# Side-chain replacements in a minibinder against a RelE/ParE toxin

The target is a type II toxin-antitoxin system RelE/ParE family toxin from Gemmatimonas sp.

Target sequence: MPRPVLPTPVADADIADAFAWNEVRVRGHGSDFLAELAATFSFLEEFPGAYLKMRGETRRAVVLRFPYGVFHLVDPDSTSVTGVLHFRRDPPAWPVNTDV

Starting binder sequence: MKKKKKKIRLLIYILFRVTLALVAKIKKDPSPEVVDLAEDLKKDLEDELKKKKITKKDKAIIRRALRLLRIILKKYKKKK

Predicted complex (target, then binder):
């Protein structure tokens, strides 16, 4: 019985930012990153508890060939992806600090 | 080998979510860089649509994403 991998809105923004960052640097690298991220999500669907807990209940998977962590929580019926962050960036300390 | 089909479904899912995020960014703060990123994403979606082993549900997801991108790109590509 597959358990879905569900990004939060914050993780959606992280993924889009990572796509943009990699694609701007080298055209096609954003697309390559998304393909590797899909492989990481596929692994988490099959093996949600495979990665050790890093802080509290949050676990971190690694995207192959890209220096990104996939932060996730294993819930009863799903795996929530709470962040997708470059290793040089610590977990974000800022909320949405843009005044709009 | 068989696990590649699960990867394709997840890639389409991720592409759709990134599409929504980029469309929102263009609506809020259009720039040539963001428009170029949307063009690259559109090409990725078109390439996935041409693959023979995707489901009808996945094709529908791709077509919805492409419709959003075409609308937003027409609006901002007319701007010189």
């Amino acid at each position: 019985m597959p358990r879905p991998v569900l990004p939060t809105p914050v993780a959606d923004a992280d993924i889009a930012d990572a796509f943009a960052w990699n694609e701007v640097r080298v055209r096609g690298h954003g697309s390559d990153f998304l393909a590797e991220l899909a492989a990481t999500f596929s692994f988490l669907e099959e093996f949600p508890g495979a990665y050790l807990k890093m802080r509290g209940e949050t676990r971190r998977a690694v995207v192959l060939r890209f220096p990104y962590g996939v932060f996730h929580l294993v819930d009863p019926d799903s795996t929530s992806v709470t962040g997708v962050l470059h290793f040089r960036r610590d977990p974000p300390a800022w909320p949405v600090n843009t005044d709009v | 080998m068989k696990k590649k089909k699960k990867k394709i479904r997840l890639l389409i899912y991720i592409l759709f979510r990134v599409t929504l995020a980029l469309v929102a960014k263009i609506k809020k703060d259009p720039s040539p860089e963001v428009v170029d990123l949307a063009e690259d994403l559109k090409k990725d979606l078109e390439d996935e649509l041409k693959k023979k082993k995707i489901t009808k549900k996945d094709k529908a997801i791709i077509r919805r994403a492409l419709r959003l991108l075409r609308i937003i790109l027409k609006k901002y590509k007319k701007k010189k």

All structures and binding effects described here are computed, not measured.

## Step 1: Alanine 21 to valine

Q: The binder's Ala21, in helix 1, only grazes the target's Ala16. What does valine do here?

A: Computed binding goes up, and this variant becomes the template, the design carried forward. Val21 rests against the target's Asp12 and Ala16, probably filling space that alanine leaves empty.

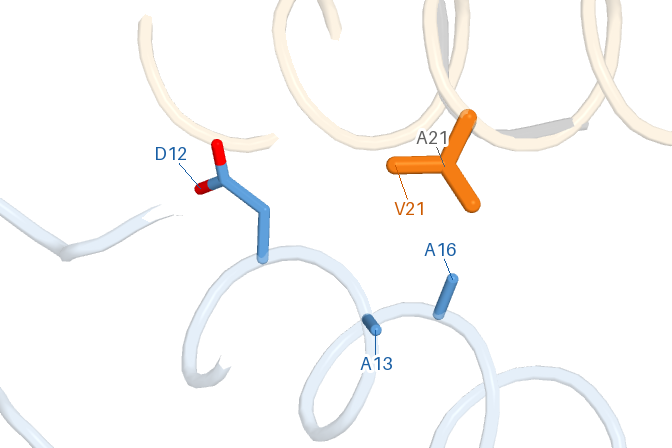
Alanine 21 to valine near the target's Asp12, Ala13 and Ala16, with the old side chain gray, the new one orange and target residues blue. Here and below, any dashes link polar atoms that lie close in one sampled model; the text goes by what most predictions agree on, which may be fewer bonds.

## Step 2: Isoleucine 14 to tyrosine

Q: Ile14, in helix 1, sits against the target's Leu34, Leu37, Ala38 and Phe41. How does tyrosine fare?

A: Predicted affinity is far lower, so the template stands. Of these partners, Tyr14 keeps only Phe41, and the binder's Arg9 loses its salt bridge to the target's Glu45. The large ring with its polar tip probably fits this hydrophobic patch poorly.

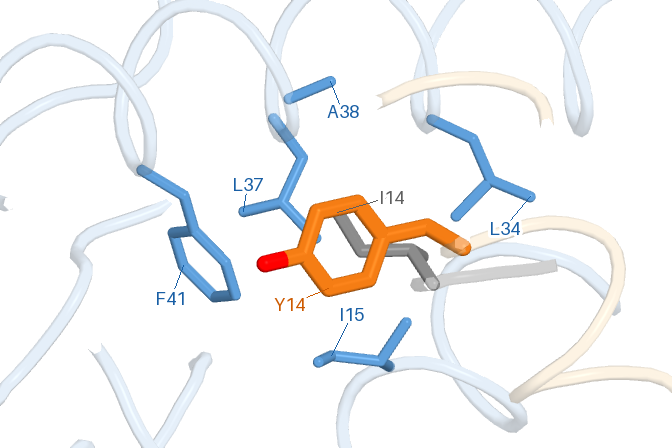
Isoleucine 14 to tyrosine beside the target's Leu34, Leu37, Ala38 and Phe41.

## Step 3: Lysine 28 to glutamate

Q: Lys28, in helix 1, has no lasting target contact. Does reversing its charge matter?

A: Computed binding hardly moves, and lysine stays. Glu28 also lacks a steady partner, which may explain the indifference.

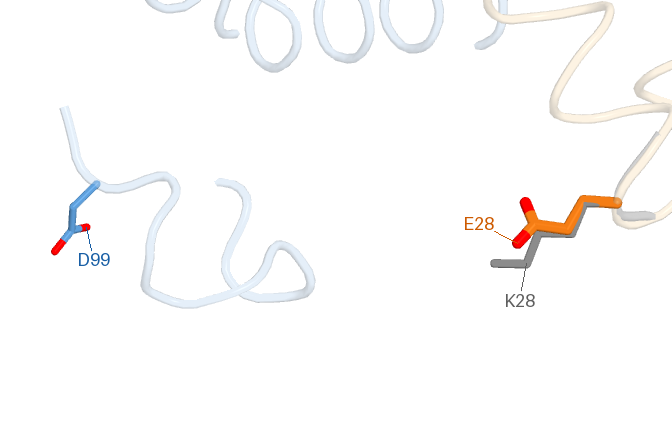
Lysine 28 to glutamate, with the target's Asp99.

## Step 4: Leucine 37 to tyrosine

Q: The binder's Leu37, in helix 2, touches the target's Phe19, Ala20, Glu23 and Trp94. What follows from tyrosine?

A: The replacement is predicted to diminish binding and is dropped. Tyr37 meets only the target's Ala20 and Val24, suggesting that the rigid ring cannot reproduce leucine's fit against Phe19.

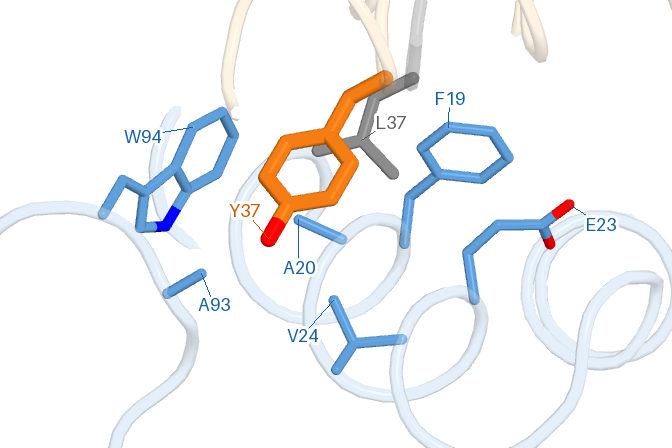
Leucine 37 to tyrosine among the target's Phe19, Ala20, Glu23, Val24 and Trp94.

## Step 5: Leucine 22 to methionine

Q: Leu22, in helix 1, brushes the target's Phe19 and Trp94. What does methionine change?

A: Predicted affinity is about the same, so leucine remains. Met22 makes fuller contact with Phe19, but that brings no evident benefit.

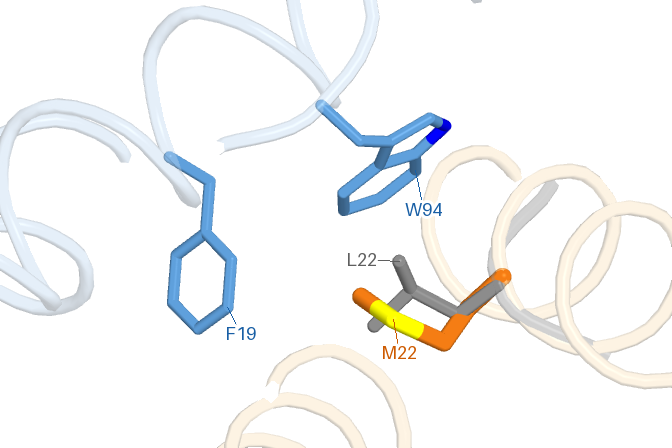
Leucine 22 to methionine near the target's Phe19 and Trp94.

## Step 6: Lysine 6 to arginine and lysine 25 to arginine

Q: In helix 1, Lys6 forms a salt bridge with the target's Glu45, and Lys25 leans on the target's Trp94. How do arginines compare?

A: This variant is predicted to bind more tightly and becomes the template. On the target, Arg6 bridges Glu45 and Glu46 and touches Ser42, while Arg25 pairs with Asp17. Arginine's broad charged group may engage these carboxylates better, though neither replacement can be credited alone.

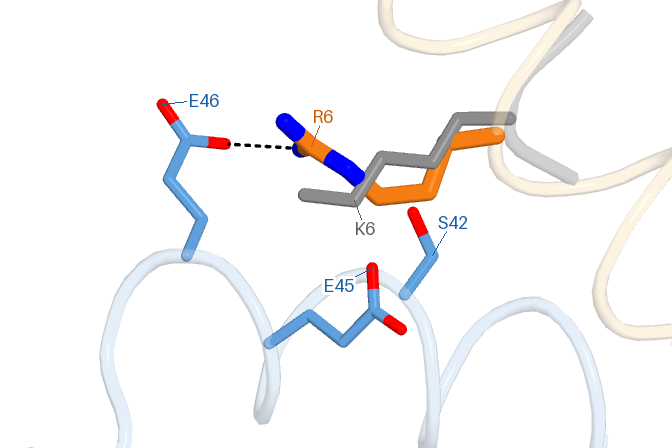
Lysine 6 to arginine beside the target's Ser42, Glu45 and Glu46.

## Step 7: Arginine 17 to glutamate and arginine 25 to leucine

Q: Arg17, in helix 1, forms a salt bridge with the target's Asp12 and a hydrogen bond to the backbone of its Pro7. Arg25 pairs with the target's Asp17. What happens when both are replaced?

A: The pair is strongly disfavored by the calculation and is discarded. No reliable binding arrangement emerges, so new contacts cannot be assigned. Removing the salt bridges and putting a negative charge near Asp12 are plausible causes.

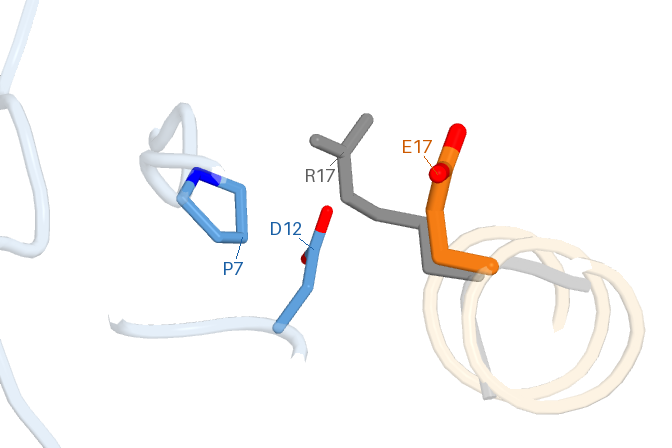
Arginine 17 to glutamate, overlaid on the template's pose, with the target's Pro7 and Asp12.

## Step 8: Leucine 10 to isoleucine

Q: Leu10, in helix 1, lies against the target's Phe41, Ser42 and Glu45. Does its isomer behave differently?

A: Computed binding is essentially unchanged, and the template holds. Ile10 keeps those partners and adds the target's Ala38, so either shape seems to fit.

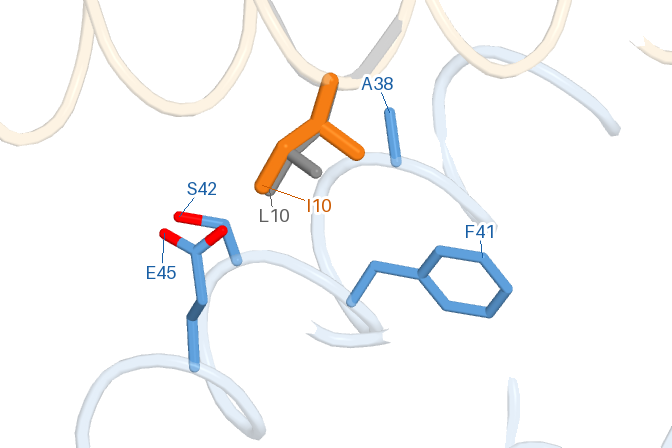
Leucine 10 to isoleucine against the target's Ala38, Phe41, Ser42 and Glu45.

## Step 9: Leucine 10 to valine

Q: What if the same leucine, against the target's Phe41, Ser42 and Glu45, becomes the smaller valine?

A: The calculation shows no clear preference, and leucine is kept. Val10 touches the target's Ala38 and Phe41. All three side chains reach Phe41, which may be the contact that matters.

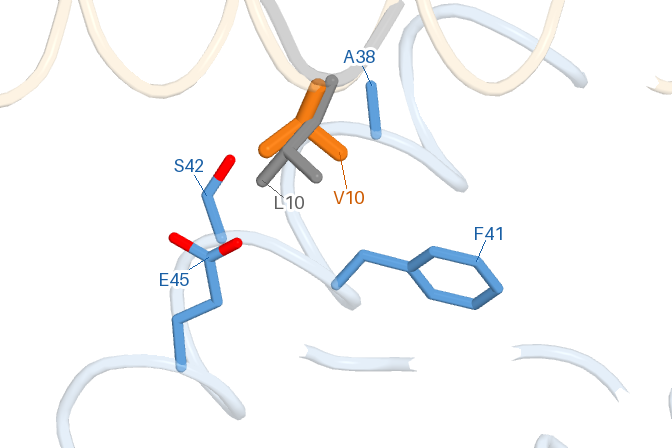
Leucine 10 to valine against the target's Ala38, Phe41, Ser42 and Glu45.

## Step 10: Leucine 10 to isoleucine and leucine 15 to glutamine

Q: Leu10 covers the target's Phe41, Ser42 and Glu45, while Leu15, also in helix 1, skims the target's Leu34. What does replacing both do?

A: Predicted affinity stays level, and neither replacement is adopted. Ile10 behaves as in step 8, and Gln15 remains marginal to Leu34, probably peripheral enough to be polar.

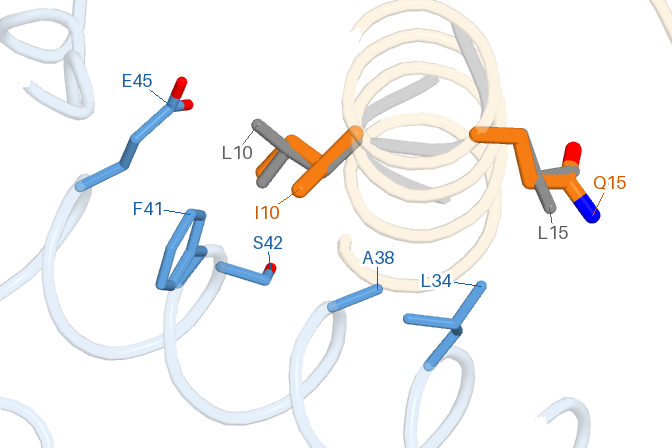
Leucine 10 to isoleucine and leucine 15 to glutamine, with the target's Leu34, Ala38 and Phe41.

## Step 11: Arginine 17 to glutamine and leucine 22 to methionine

Q: Arg17 holds the target's Pro7 and Asp12, and Leu22 grazes the target's Phe19. How does this combination fare?

A: Computed binding goes down sharply, leaving the template in place. Met22 again meets Phe19, and Gln17 touches Asp12 but makes neither the salt bridge nor the backbone hydrogen bond. Since methionine alone is neutral in step 5, on an earlier template, losing arginine is the likelier cause.

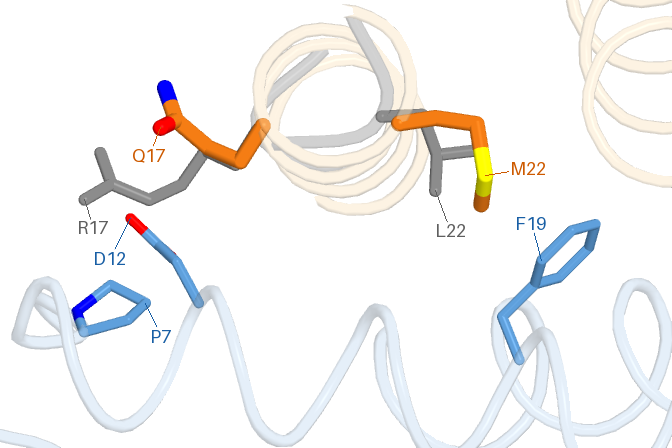
Arginine 17 to glutamine and leucine 22 to methionine, with the target's Pro7, Asp12 and Phe19.

## Step 12: Lysine 7 to tryptophan and leucine 41 to methionine

Q: Lys7, in helix 1, lies across the target's Ala38 and Ala39. Leu41, in helix 2, contacts the target's Phe19. What do these replacements bring?

A: The variant is predicted to bind much more weakly and is set aside. The binder shifts position, Trp7 scarcely reaches Ala38, and Met41 has no steady partner. The binder's Arg9 also loses the target's Glu45. Tryptophan's bulk, the lost leucine packing or both could be responsible.

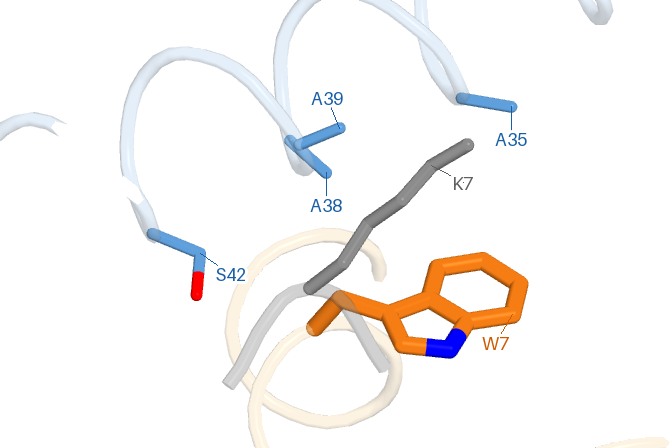
Lysine 7 to tryptophan near the target's Ala35, Ala38, Ala39 and Ser42.

## Step 13: Arginine 25 to isoleucine and aspartate 40 to serine

Q: Arg25 pairs with the target's Asp17. Asp40, in helix 2, pairs with the target's Arg27 but sits close to its like-charged Glu23. What is the net effect of replacing both?

A: Predicted affinity is lower, so the template is retained. Ile25 finds no stable contact, and Ser40 touches only Glu23. The lost salt bridges probably outweigh any relief from repulsion, though their shares are unknown.

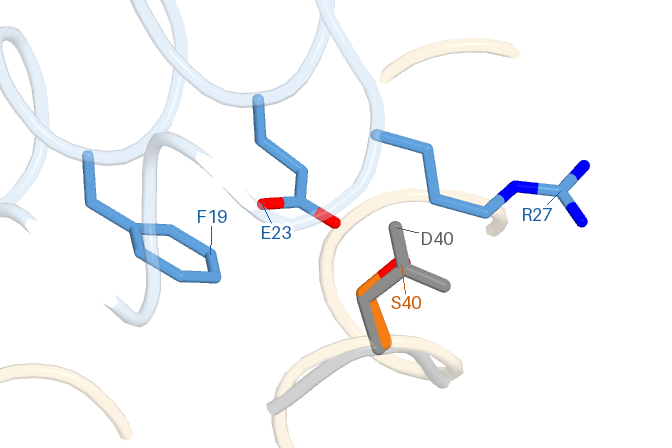
Aspartate 40 to serine near the target's Phe19, Glu23 and Arg27.

## Step 14: Arginine 6 to valine and leucine 41 to serine

Q: Arg6 bridges the target's Glu45 and Glu46, and Leu41 rests on the target's Phe19. How do shorter side chains perform?

A: Together they are predicted to diminish binding and are not kept. Val6 touches only the target's Ser42, and Ser41 hardly reaches Phe19. Lost charge pairing and lost hydrophobic contact may both contribute.

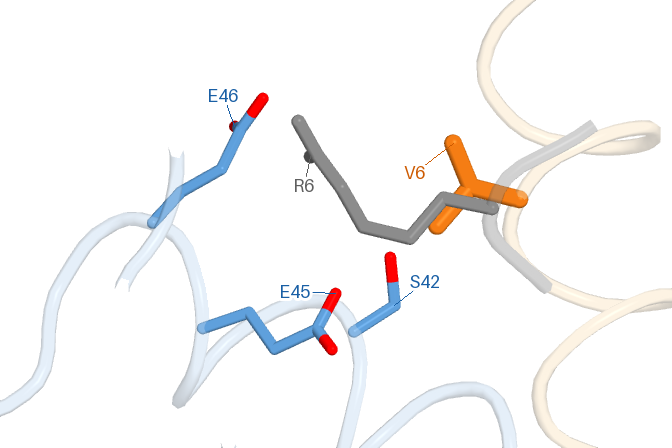
Arginine 6 to valine beside the target's Ser42, Glu45 and Glu46.

## Step 15: Isoleucine 14 to valine and aspartate 40 to asparagine

Q: Ile14 now contacts the target's Leu37, Ala38 and Phe41, while Asp40 sits by the target's Glu23 and Arg27. What results from this pair?

A: Computed binding is about level, and the template stays. On the target, Val14 touches Leu34 and Phe41, and Asn40 hydrogen-bonds to Glu23 and Arg27. Both replacements may be tolerated, or their effects may cancel.

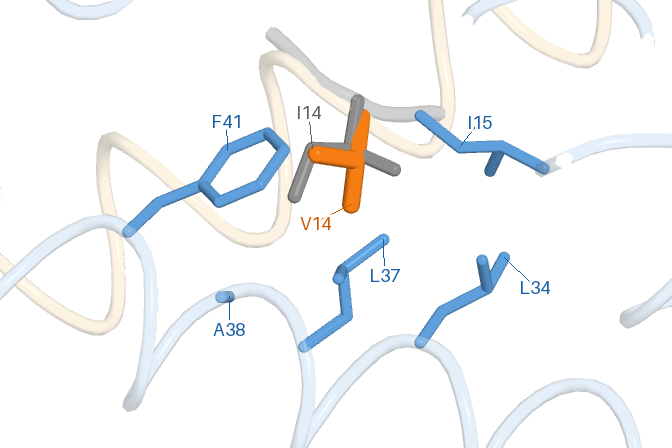
Isoleucine 14 to valine beside the target's Leu34, Leu37, Ala38 and Phe41.

## Step 16: Lysine 59 to alanine

Q: Lys59, in helix 3, makes no persistent target contact. Does trimming it have an effect?

A: Predicted affinity barely changes, and lysine is retained. Ala59 likewise touches nothing steadily, as fits a position away from the interface.

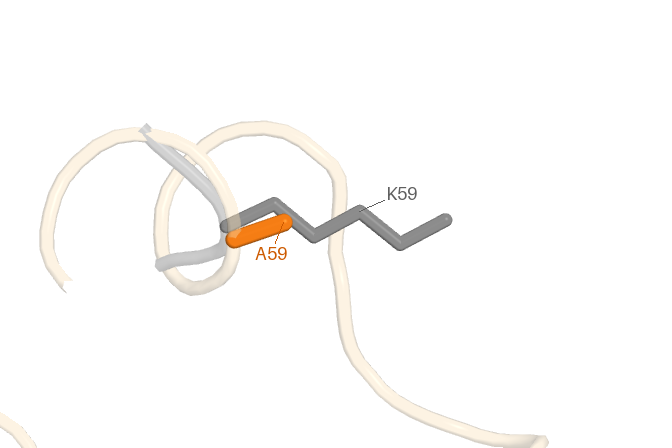
Lysine 59 to alanine, with no target residue near enough to draw.

## Step 17: Leucine 41 to tyrosine

Q: Leu41 sits against the target's Phe19. How does an aromatic partner compare?

A: Tyrosine is disfavored by the calculation, so leucine stays. Tyr41 still meets Phe19, but the binder's Asp40 loses its packing on the target's Glu23, and the binder's Asp44 comes near that negative charge. The larger ring may disturb how helix 2 sits.

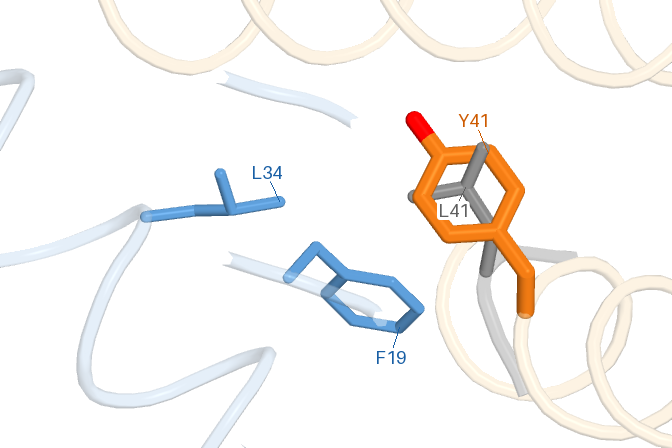
Leucine 41 to tyrosine near the target's Phe19 and Leu34.

## What the predictions favor

The best design is the template from step 6, carrying alanine 21 to valine, lysine 6 to arginine and lysine 25 to arginine. Its predicted affinity is higher than the starting binder's, and its interface is modelled with confidence.

Final binder sequence: MKKKKRKIRLLIYILFRVTLVLVARIKKDPSPEVVDLAEDLKKDLEDELKKKKITKKDKAIIRRALRLLRIILKKYKKKK

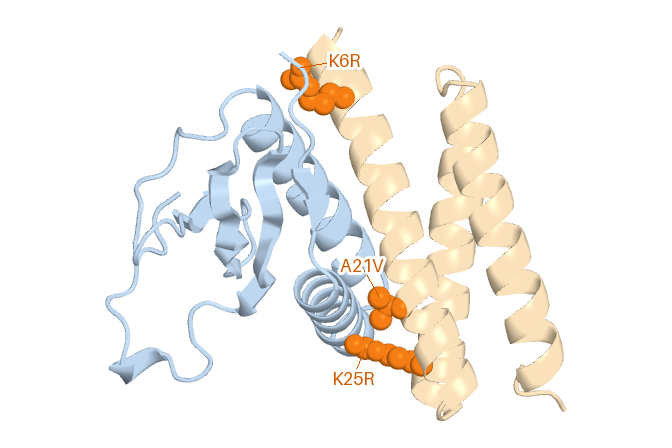
The final complex, with the target pale blue, the binder pale orange and side chains that differ from the start as orange spheres.

The predictions favor aliphatic side chains of modest size on this target's hydrophobic surface. On helix 1, that means leucine, isoleucine or valine at binder position 10 and isoleucine (or perhaps valine) at 14, both against the target's Phe41, plus valine at 21 against the target's Ala16. On helix 2, leucines at 37 and 41 suit the target's Phe19.

They also favor positive charge opposite the target's acidic residues. Binder Arg17, facing Asp12 and the Pro7 backbone, appears especially important, while Arg6, facing Glu45 and Glu46, and Arg25, facing Asp17, are favored as a pair. Binder position 40 seems to suit aspartate or asparagine, which reach the target's Arg27. Positions 15, 22, 28 and 59 tolerate the replacements tried.

The calculations argue against tyrosine at binder positions 14, 37 and 41 and, from paired replacements only, against tryptophan at 7 or giving up the positive charges at 6, 17 and 25.